# Reading a nanobody interface on an Rrf2 family regulator

The nanobody covers a surface formed by a loop, neighbouring helices and part of a strand, with both acidic and basic side chains exposed. This surface belongs to an Rrf2 family transcriptional regulator from Acidobacteriota.

Target sequence: MTDVLPSRAAEAALRALPLLDPRGPGAQGVLVRDLAERARLPEAFLAKVLQRLALAGVLRSRKGRAGGFVLGRPASEITLADVVLALEGRDDLGKVYPQAGGTVGLRLAPVRDRLLSLLSSTTIEDLLPPRPDSGPASGREAEG

Starting nanobody: EVQLVESGGGLVQAGGSLRLSCVASGIITDDTRMAWYRQPPGNERDWVATIFRDKLTYADSVKGRFTVSRDNAKNTLYLQMNSLEPEDTATYYCWDQTRYIWGQGTLVTVSS

Modelled complex:
């Protein structure tokens, strides 16, 4: 199950969001241009993705002189499902990953259910790169 | 479909305590990611606390004062709010993040 993302937009979001400050709303905003450079994504495309995430509350657009985007809540509180649903315009992962019909669908249902469970239990914090001086950041998800 | 109904809001003096409840019409398990949010008057809805499996997380503004818990047998999520401050005044919402269902909210007013 290596191709779990339904769109290029979802892939772009998952490359960009881990680069934001994991603390969320209290953090310094990051301009789209700077984030696009770090994520190696086209700026115009990323801008569209970030605006859609902001409409869904995954991001918050910062006002004032700094501008840019922050996570709408801490990285530990944003699941991969949140990102997928925001970008697909859906409220149910089952609509993004419909069950196949017939006998094949019944046999694959456990695999699909595990995919949906993983998307709902994996967070942006789980995707963060190791911090140079941190010890226990990844240990907060010890059971995941 | 699942519905969420919050209760327990009201008027309380600064320093006081309240316990909010959120009753779900469907089954809640340890794999149900549940959260409390609050919306102060005229402001955006802000994250307060989350419970998922054995993990409890809190916004910095409420750590040490608020405790989230749940009773899966009763399909109920709780928020114990102690040492309330006027800044805690908001409508409090229950969110089932697994099913993407919001409750209707319960108003908490903290007077000085």
């Amino acid at each position: 199950m290596t191709d779990v993302l339904p769109s290029r937009a979802a892939e772009a979001a998952l490359r960009a969001l881990p680069l934001l400050d994991p603390r969320g709303p209290g953090a310094q905003g990051v301009l789209v241009r700077d984030l696009a450079e770090r994520a190696r994504l086209p700026e115009a495309f990323l801008a569209k993705v970030l605006q859609r995430l902001a409409l869904a509350g995954v991001l918050r657009s910062r006002k004032g002189r700094a501008g840019g985007f922050v996570l709408g809540r801490p990285a530990s509180e944003i699941t991969l499902a949140d990102v997928v649903l925001a970008l697909e315009g859906r409220d149910d992962l089952g609509k993004v990953y419909p069950q196949a019909g017939g006998t094949v669908g019944l046999r694959l249902a456990p695999v699909r259910d595990r995919l949906l469970s993983l998307l709902s239990s994996t967070t942006i914090e789980d995707l963060l790169p190791p911090r140079p001086d941190s010890g226990p950041a990844s240990g907060r998800e010890a059971e995941g | 479909e699942v519905q969420l109904v919050e209760s327990g809001g009201g008027l309380v003096q600064a320093g006081g305590s309240l316990r909010l409840s959120c009753v779900a019409s469907g089954i809640i398990t340890d794999d149900t990611r549940m959260a409390w949010y609050r919306q102060p008057p005229g402001n955006e809805r802000d994250w307060v606390a989350t419970i998922f499996r054995d993990k409890l997380t809190y916004a910095d503004s409420v750590k040490g004062r608020f405790t989230v818990s749940r009773d899966n047998a009763k399909n109920t999520l709780y928020l114990q709010m102690n040492s309330l401050e006027p800044e805690d005044t908001a409508t409090y919402y229950c969110w089932d993040q697994t099913r993407y269902i919001w409750g209707q909210g319960t108003l908490v007013t903290v007077s000085s």

Residues are numbered sequentially along each chain, not by an antibody scheme. At the start, the binder's framework meets target R60, R73, P74 and E77, while its CDR loops reach R73, E77, T79, D82, L85 and S121. Every structure and effect on binding here is computed, not measured. Each design is made from the best so far, the incumbent, and compared with it.

## Design 1

Problem: What happens when the binder takes T50→R and T57→R in CDR2, with Y100→H in CDR3?

Solution: The predicted effect is strongly negative. Originally, the threonines hydrogen-bond to target E77, while Y100 bonds to target D82 and rests against L85. The variant cannot be placed reliably, and no single mutation can yet be blamed.

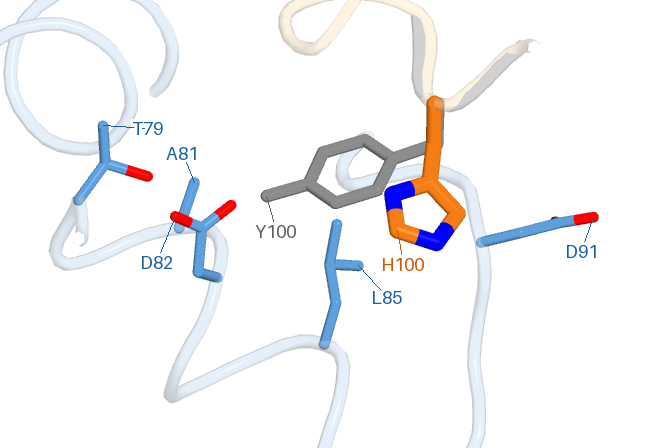
Y100→H is overlaid on the earlier pose near target D82 and L85, with the old side chain gray, the new one orange and target residues blue. The close-ups each come from a single predicted structure, whose polar contacts are dashed; the text follows the consensus of the predictions, so the two can differ.

## Design 2

Problem: What if T50→R and T57→R come with M34→L in CDR1?

Solution: This is expected to be a weaker binder. The threonine hydrogen bonds to target E77 give way to salt bridges from R50 to target E77 and E141, and a hydrogen bond from R57 to target S76. Position 34 makes no lasting contact either way. Attractive charge pairs do not guarantee a better interface.

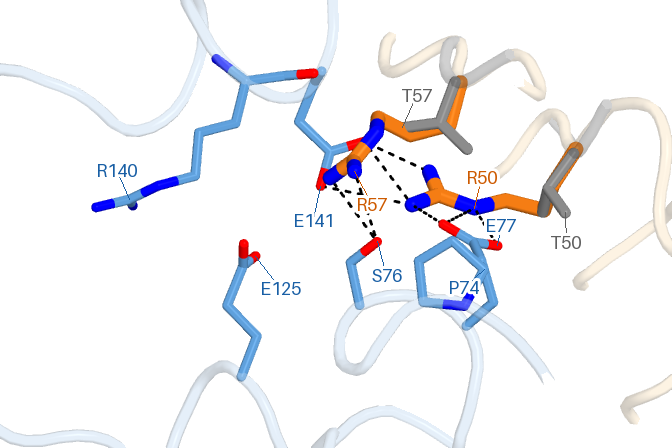
T50→R and T57→R appear with target S76, E77, E125 and E141.

## Design 3

Problem: How do T50→R and Y100→H fare alongside K55→D in CDR2?

Solution: A much weaker binder is expected. K55 has no stable partner to lose, whereas T50 and Y100 hydrogen-bond to target E77 and D82. No dependable pose emerges to show what replaces these bonds.

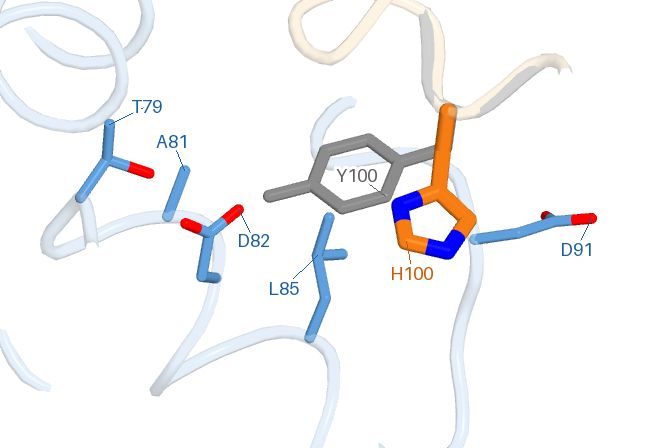
Y100→H is laid onto the earlier pose beside target D82 and L85.

## Design 4

Problem: What does T50→R do alone?

Solution: Its predicted effect is large and negative, and the binder's placement becomes uncertain. Threonine reaches target E77 with a short side chain, so arginine may be too long for this spot despite its complementary charge. The starting nanobody remains the incumbent.

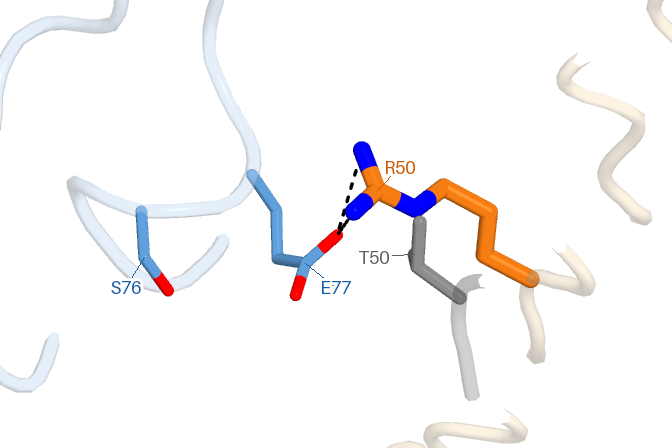
T50→R is shown with target S76 and E77.

## Design 5

Problem: What follows from R33→V, F52→N and Q97→G, one in each CDR?

Solution: The design is expected to bind far more weakly. Beforehand, R33 lies against target T79, F52 covers target S121, and Q97 hydrogen-bonds to target D82 and the E77 backbone. Smaller side chains plausibly give up this fit, but no reliable pose shows how.

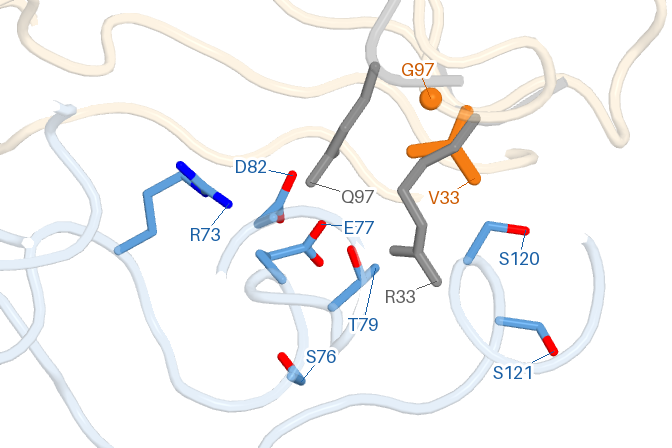
R33→V and Q97→G are drawn with target E77, T79 and D82.

## Design 6

Problem: What does T57→R do alone?

Solution: It is expected to make a stronger binder. Position 57 trades its hydrogen bond to target E77 for contact with S76 and a salt bridge to E125. Arginine's length apparently brings an acidic helix residue within reach. This design becomes the incumbent, and R57 carries forward.

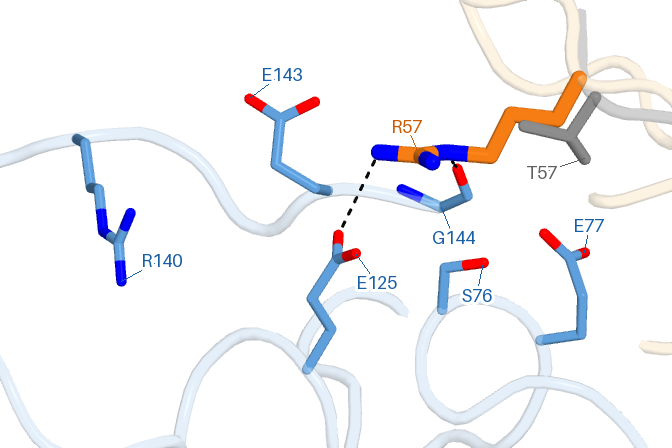
T57→R appears with target S76, E77 and E125.

## Design 7

Problem: With R57 in place, how does T50→R fare?

Solution: The predicted effect is strongly negative. R50 replaces the hydrogen bond to target E77 with a salt bridge, but binder Y37 loses its packing against target R73, as does R57 against target S76. Although other contacts form, the extra bulk seems to disturb the surrounding fit.

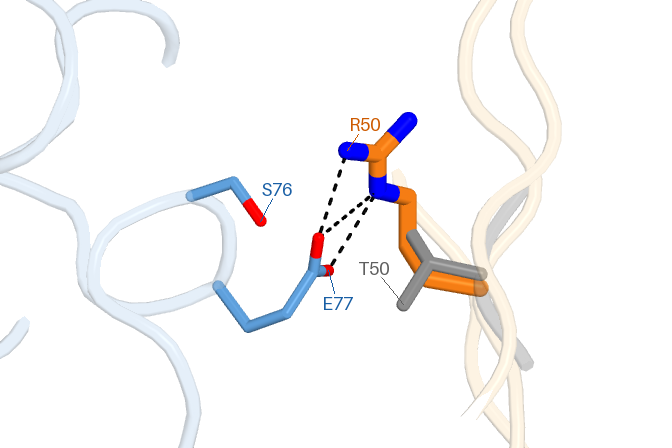
T50→R is seen beside target S76 and E77.

## Design 8

Problem: What does Q97→G in CDR3 do by itself?

Solution: A weaker binder is expected. Glycine cannot keep glutamine's hydrogen bonds to target D82 and the E77 backbone. The pose shifts, and binder Y100 finds target T79 and A81, while binder E44 and W95 lose packing against target R60 and R73, respectively. Q97 probably helps hold the nanobody in register.

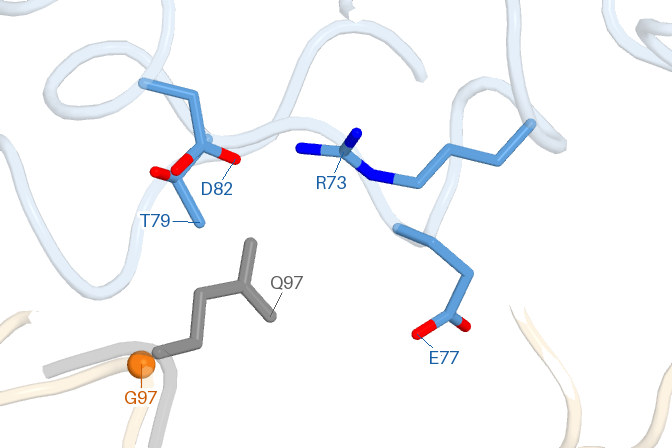
Q97→G is shown with target R73, E77, T79 and D82.

## Design 9

Problem: How does CDR2 respond to T50→V, R53→K and R57→K?

Solution: The predicted effect is heavily negative, with no trustworthy pose. Valine lacks the hydroxyl that T50 offers target E77, and lysine has less reach than the arginine bridging to target E125. R53 only grazes target S121. Any of these mutations could contribute.

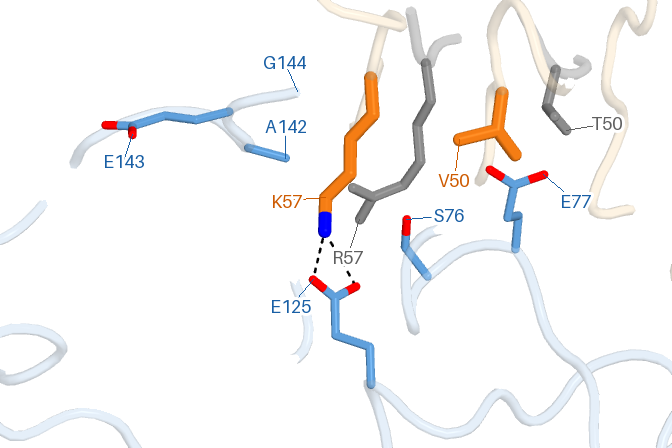
R57→K and T50→V appear with target S76, E77 and E125.

## Design 10

Problem: What about T50→K on its own?

Solution: This is expected to be a much weaker binder, and it cannot be positioned with confidence. Like arginine, lysine puts a long, charged chain where a compact hydroxyl meets target E77. Fit appears to matter more here than opposite charge.

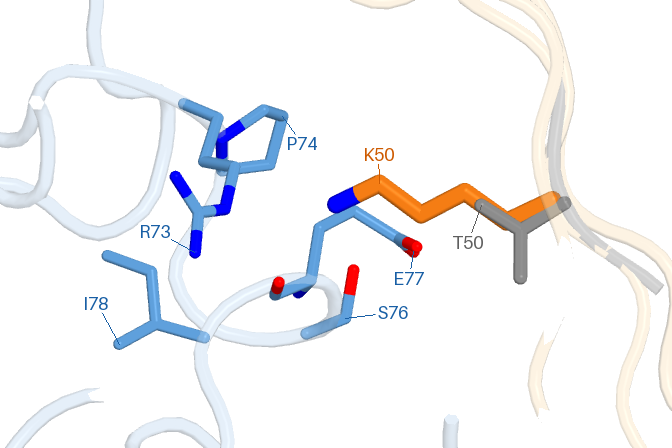
T50→K is overlaid on the earlier pose near target R73, S76 and E77.

## Design 11

Problem: What comes of adding a hydroxyl in CDR2 through F52→Y?

Solution: The predicted effect is negative. Phenylalanine sits against target S121, whereas tyrosine only brushes it, and binder R57 loses its packing with target S76. The larger, more polar ring may seat less well.

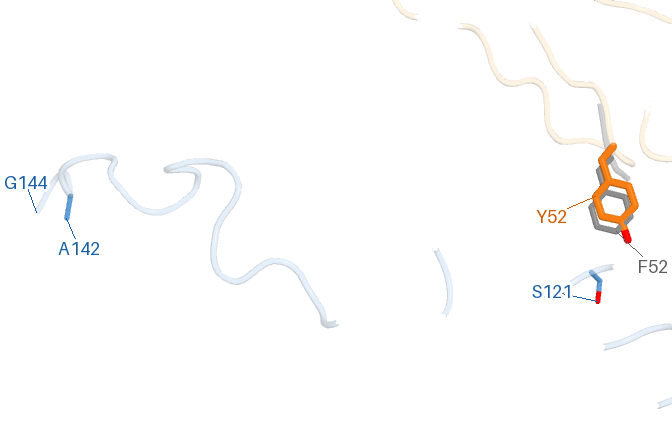
F52→Y is drawn with target S121, A142 and G144.

## Design 12

Problem: What happens when K55→M removes a charge from CDR2?

Solution: A far weaker binder is expected. Neither side chain holds a steady contact with the target, and binder R33 gains a hydrogen bond to the target S76 backbone. The contacts do not explain this result.

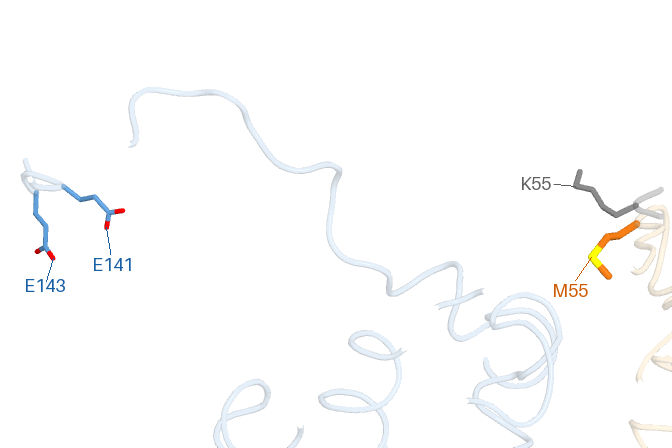
K55→M appears with target E141 and E143.

## Design 13

Problem: How do M34→L, K55→D and Y100→H fare together?

Solution: The predicted effect is positive. Positions 34 and 55 still lack steady target contacts, H100 rests against target L85 as Y100 does in the incumbent, and binder W47 gains a hydrogen bond to target E77. No mutation can be credited individually. All three carry forward with R57 in the new incumbent.

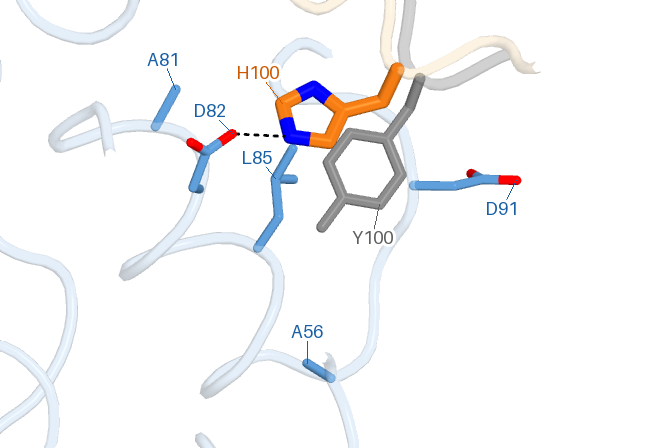
Y100→H is shown with target D82, L85 and D91.

## Design 14

Problem: What does trimming CDR3 with T98→A do?

Solution: It is expected to give a much weaker binder. T98 only skims target S120, and alanine has no lasting contact. Binder W95 also loses its packing against target R73, so threonine may act indirectly by supporting the loop's shape.

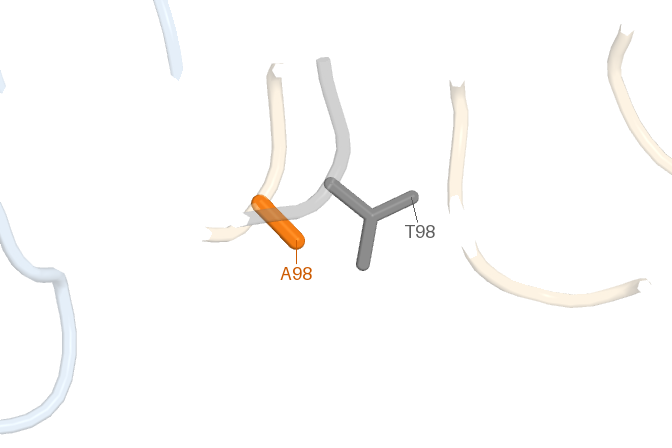
T98→A is shown with no target residue close enough to draw.

## Design 15

Problem: What follows from R33→K, F52→M and R57→M?

Solution: The predicted effect is strongly negative, leaving no reliable pose. In the incumbent, R33 lightly touches the target around T79, F52 meets target S121, and R57 pairs with target E125. Methionine supplies neither a flat ring nor a charge, though the separate costs are unknown.

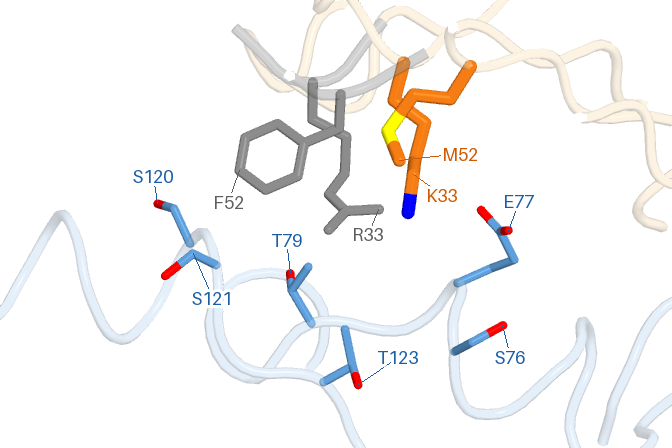
R33→K and F52→M appear with target S76, T79 and S121.

## Design 16

Problem: How does Q97→E, similar in shape but charged, fare?

Solution: A much weaker binder is expected, and its placement is uncertain. Q97 hydrogen-bonds to target D82 and the E77 backbone. Glutamate lacks the amide's hydrogen-bond donor and probably repels these acidic neighbours.

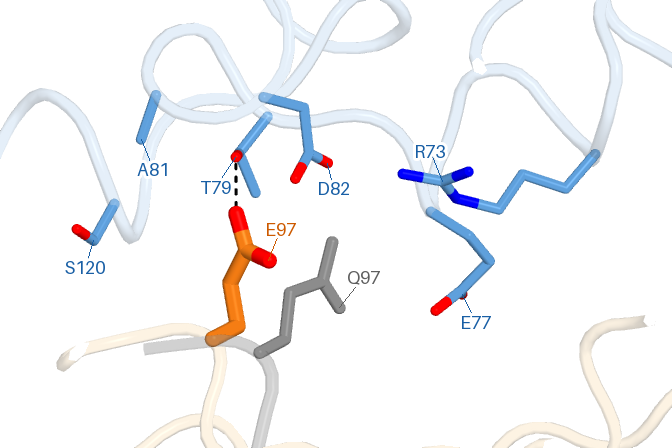
Q97→E is drawn with target R73, E77 and D82.

## What this target wants

The best design overall is design 13, carrying M34→L, K55→D, T57→R and Y100→H. It is expected to be a much stronger binder than the start, and its interface is modelled with moderate confidence.

Final nanobody: EVQLVESGGGLVQAGGSLRLSCVASGIITDDTRLAWYRQPPGNERDWVATIFRDDLRYADSVKGRFTVSRDNAKNTLYLQMNSLEPEDTATYYCWDQTRHIWGQGTLVTVSS

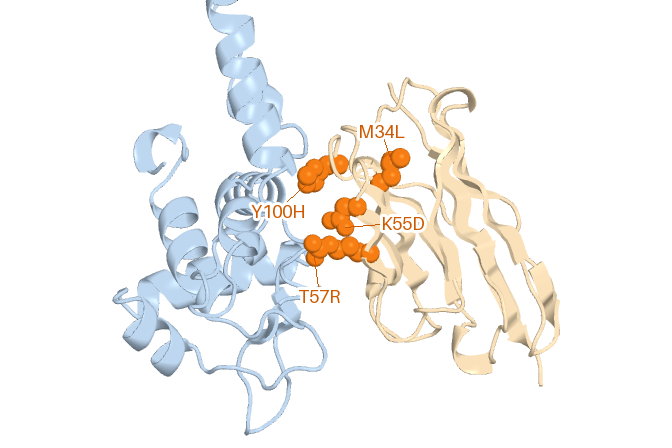
The final complex shows the target in pale blue and the binder in pale orange, with side chains that differ from the start as orange spheres.

The predictions favor a binder that serves both the basic and the acidic parts of this surface. Binder E44 and D46 form salt bridges with target R60, aromatic Y37 and W95 lie against target R73, and W47 covers target P74 and E77. These binder positions are never mutated, so their importance is inferred from contacts alone.

Facing the acidic part, the predictions favor a compact hydroxyl at binder position 50 for target E77, arginine at 57 for target E125, and a neutral amide at 97 for target D82 and the E77 backbone. Phenylalanine is preferred at binder position 52 against target S121, while either histidine or tyrosine at 100 can meet target L85.

They disfavor long cations at binder position 50, tyrosine at 52, and glycine or glutamate at 97. Methionine at 55 and alanine at 98 also carry large predicted costs, so a position with little direct contact is not necessarily free to change.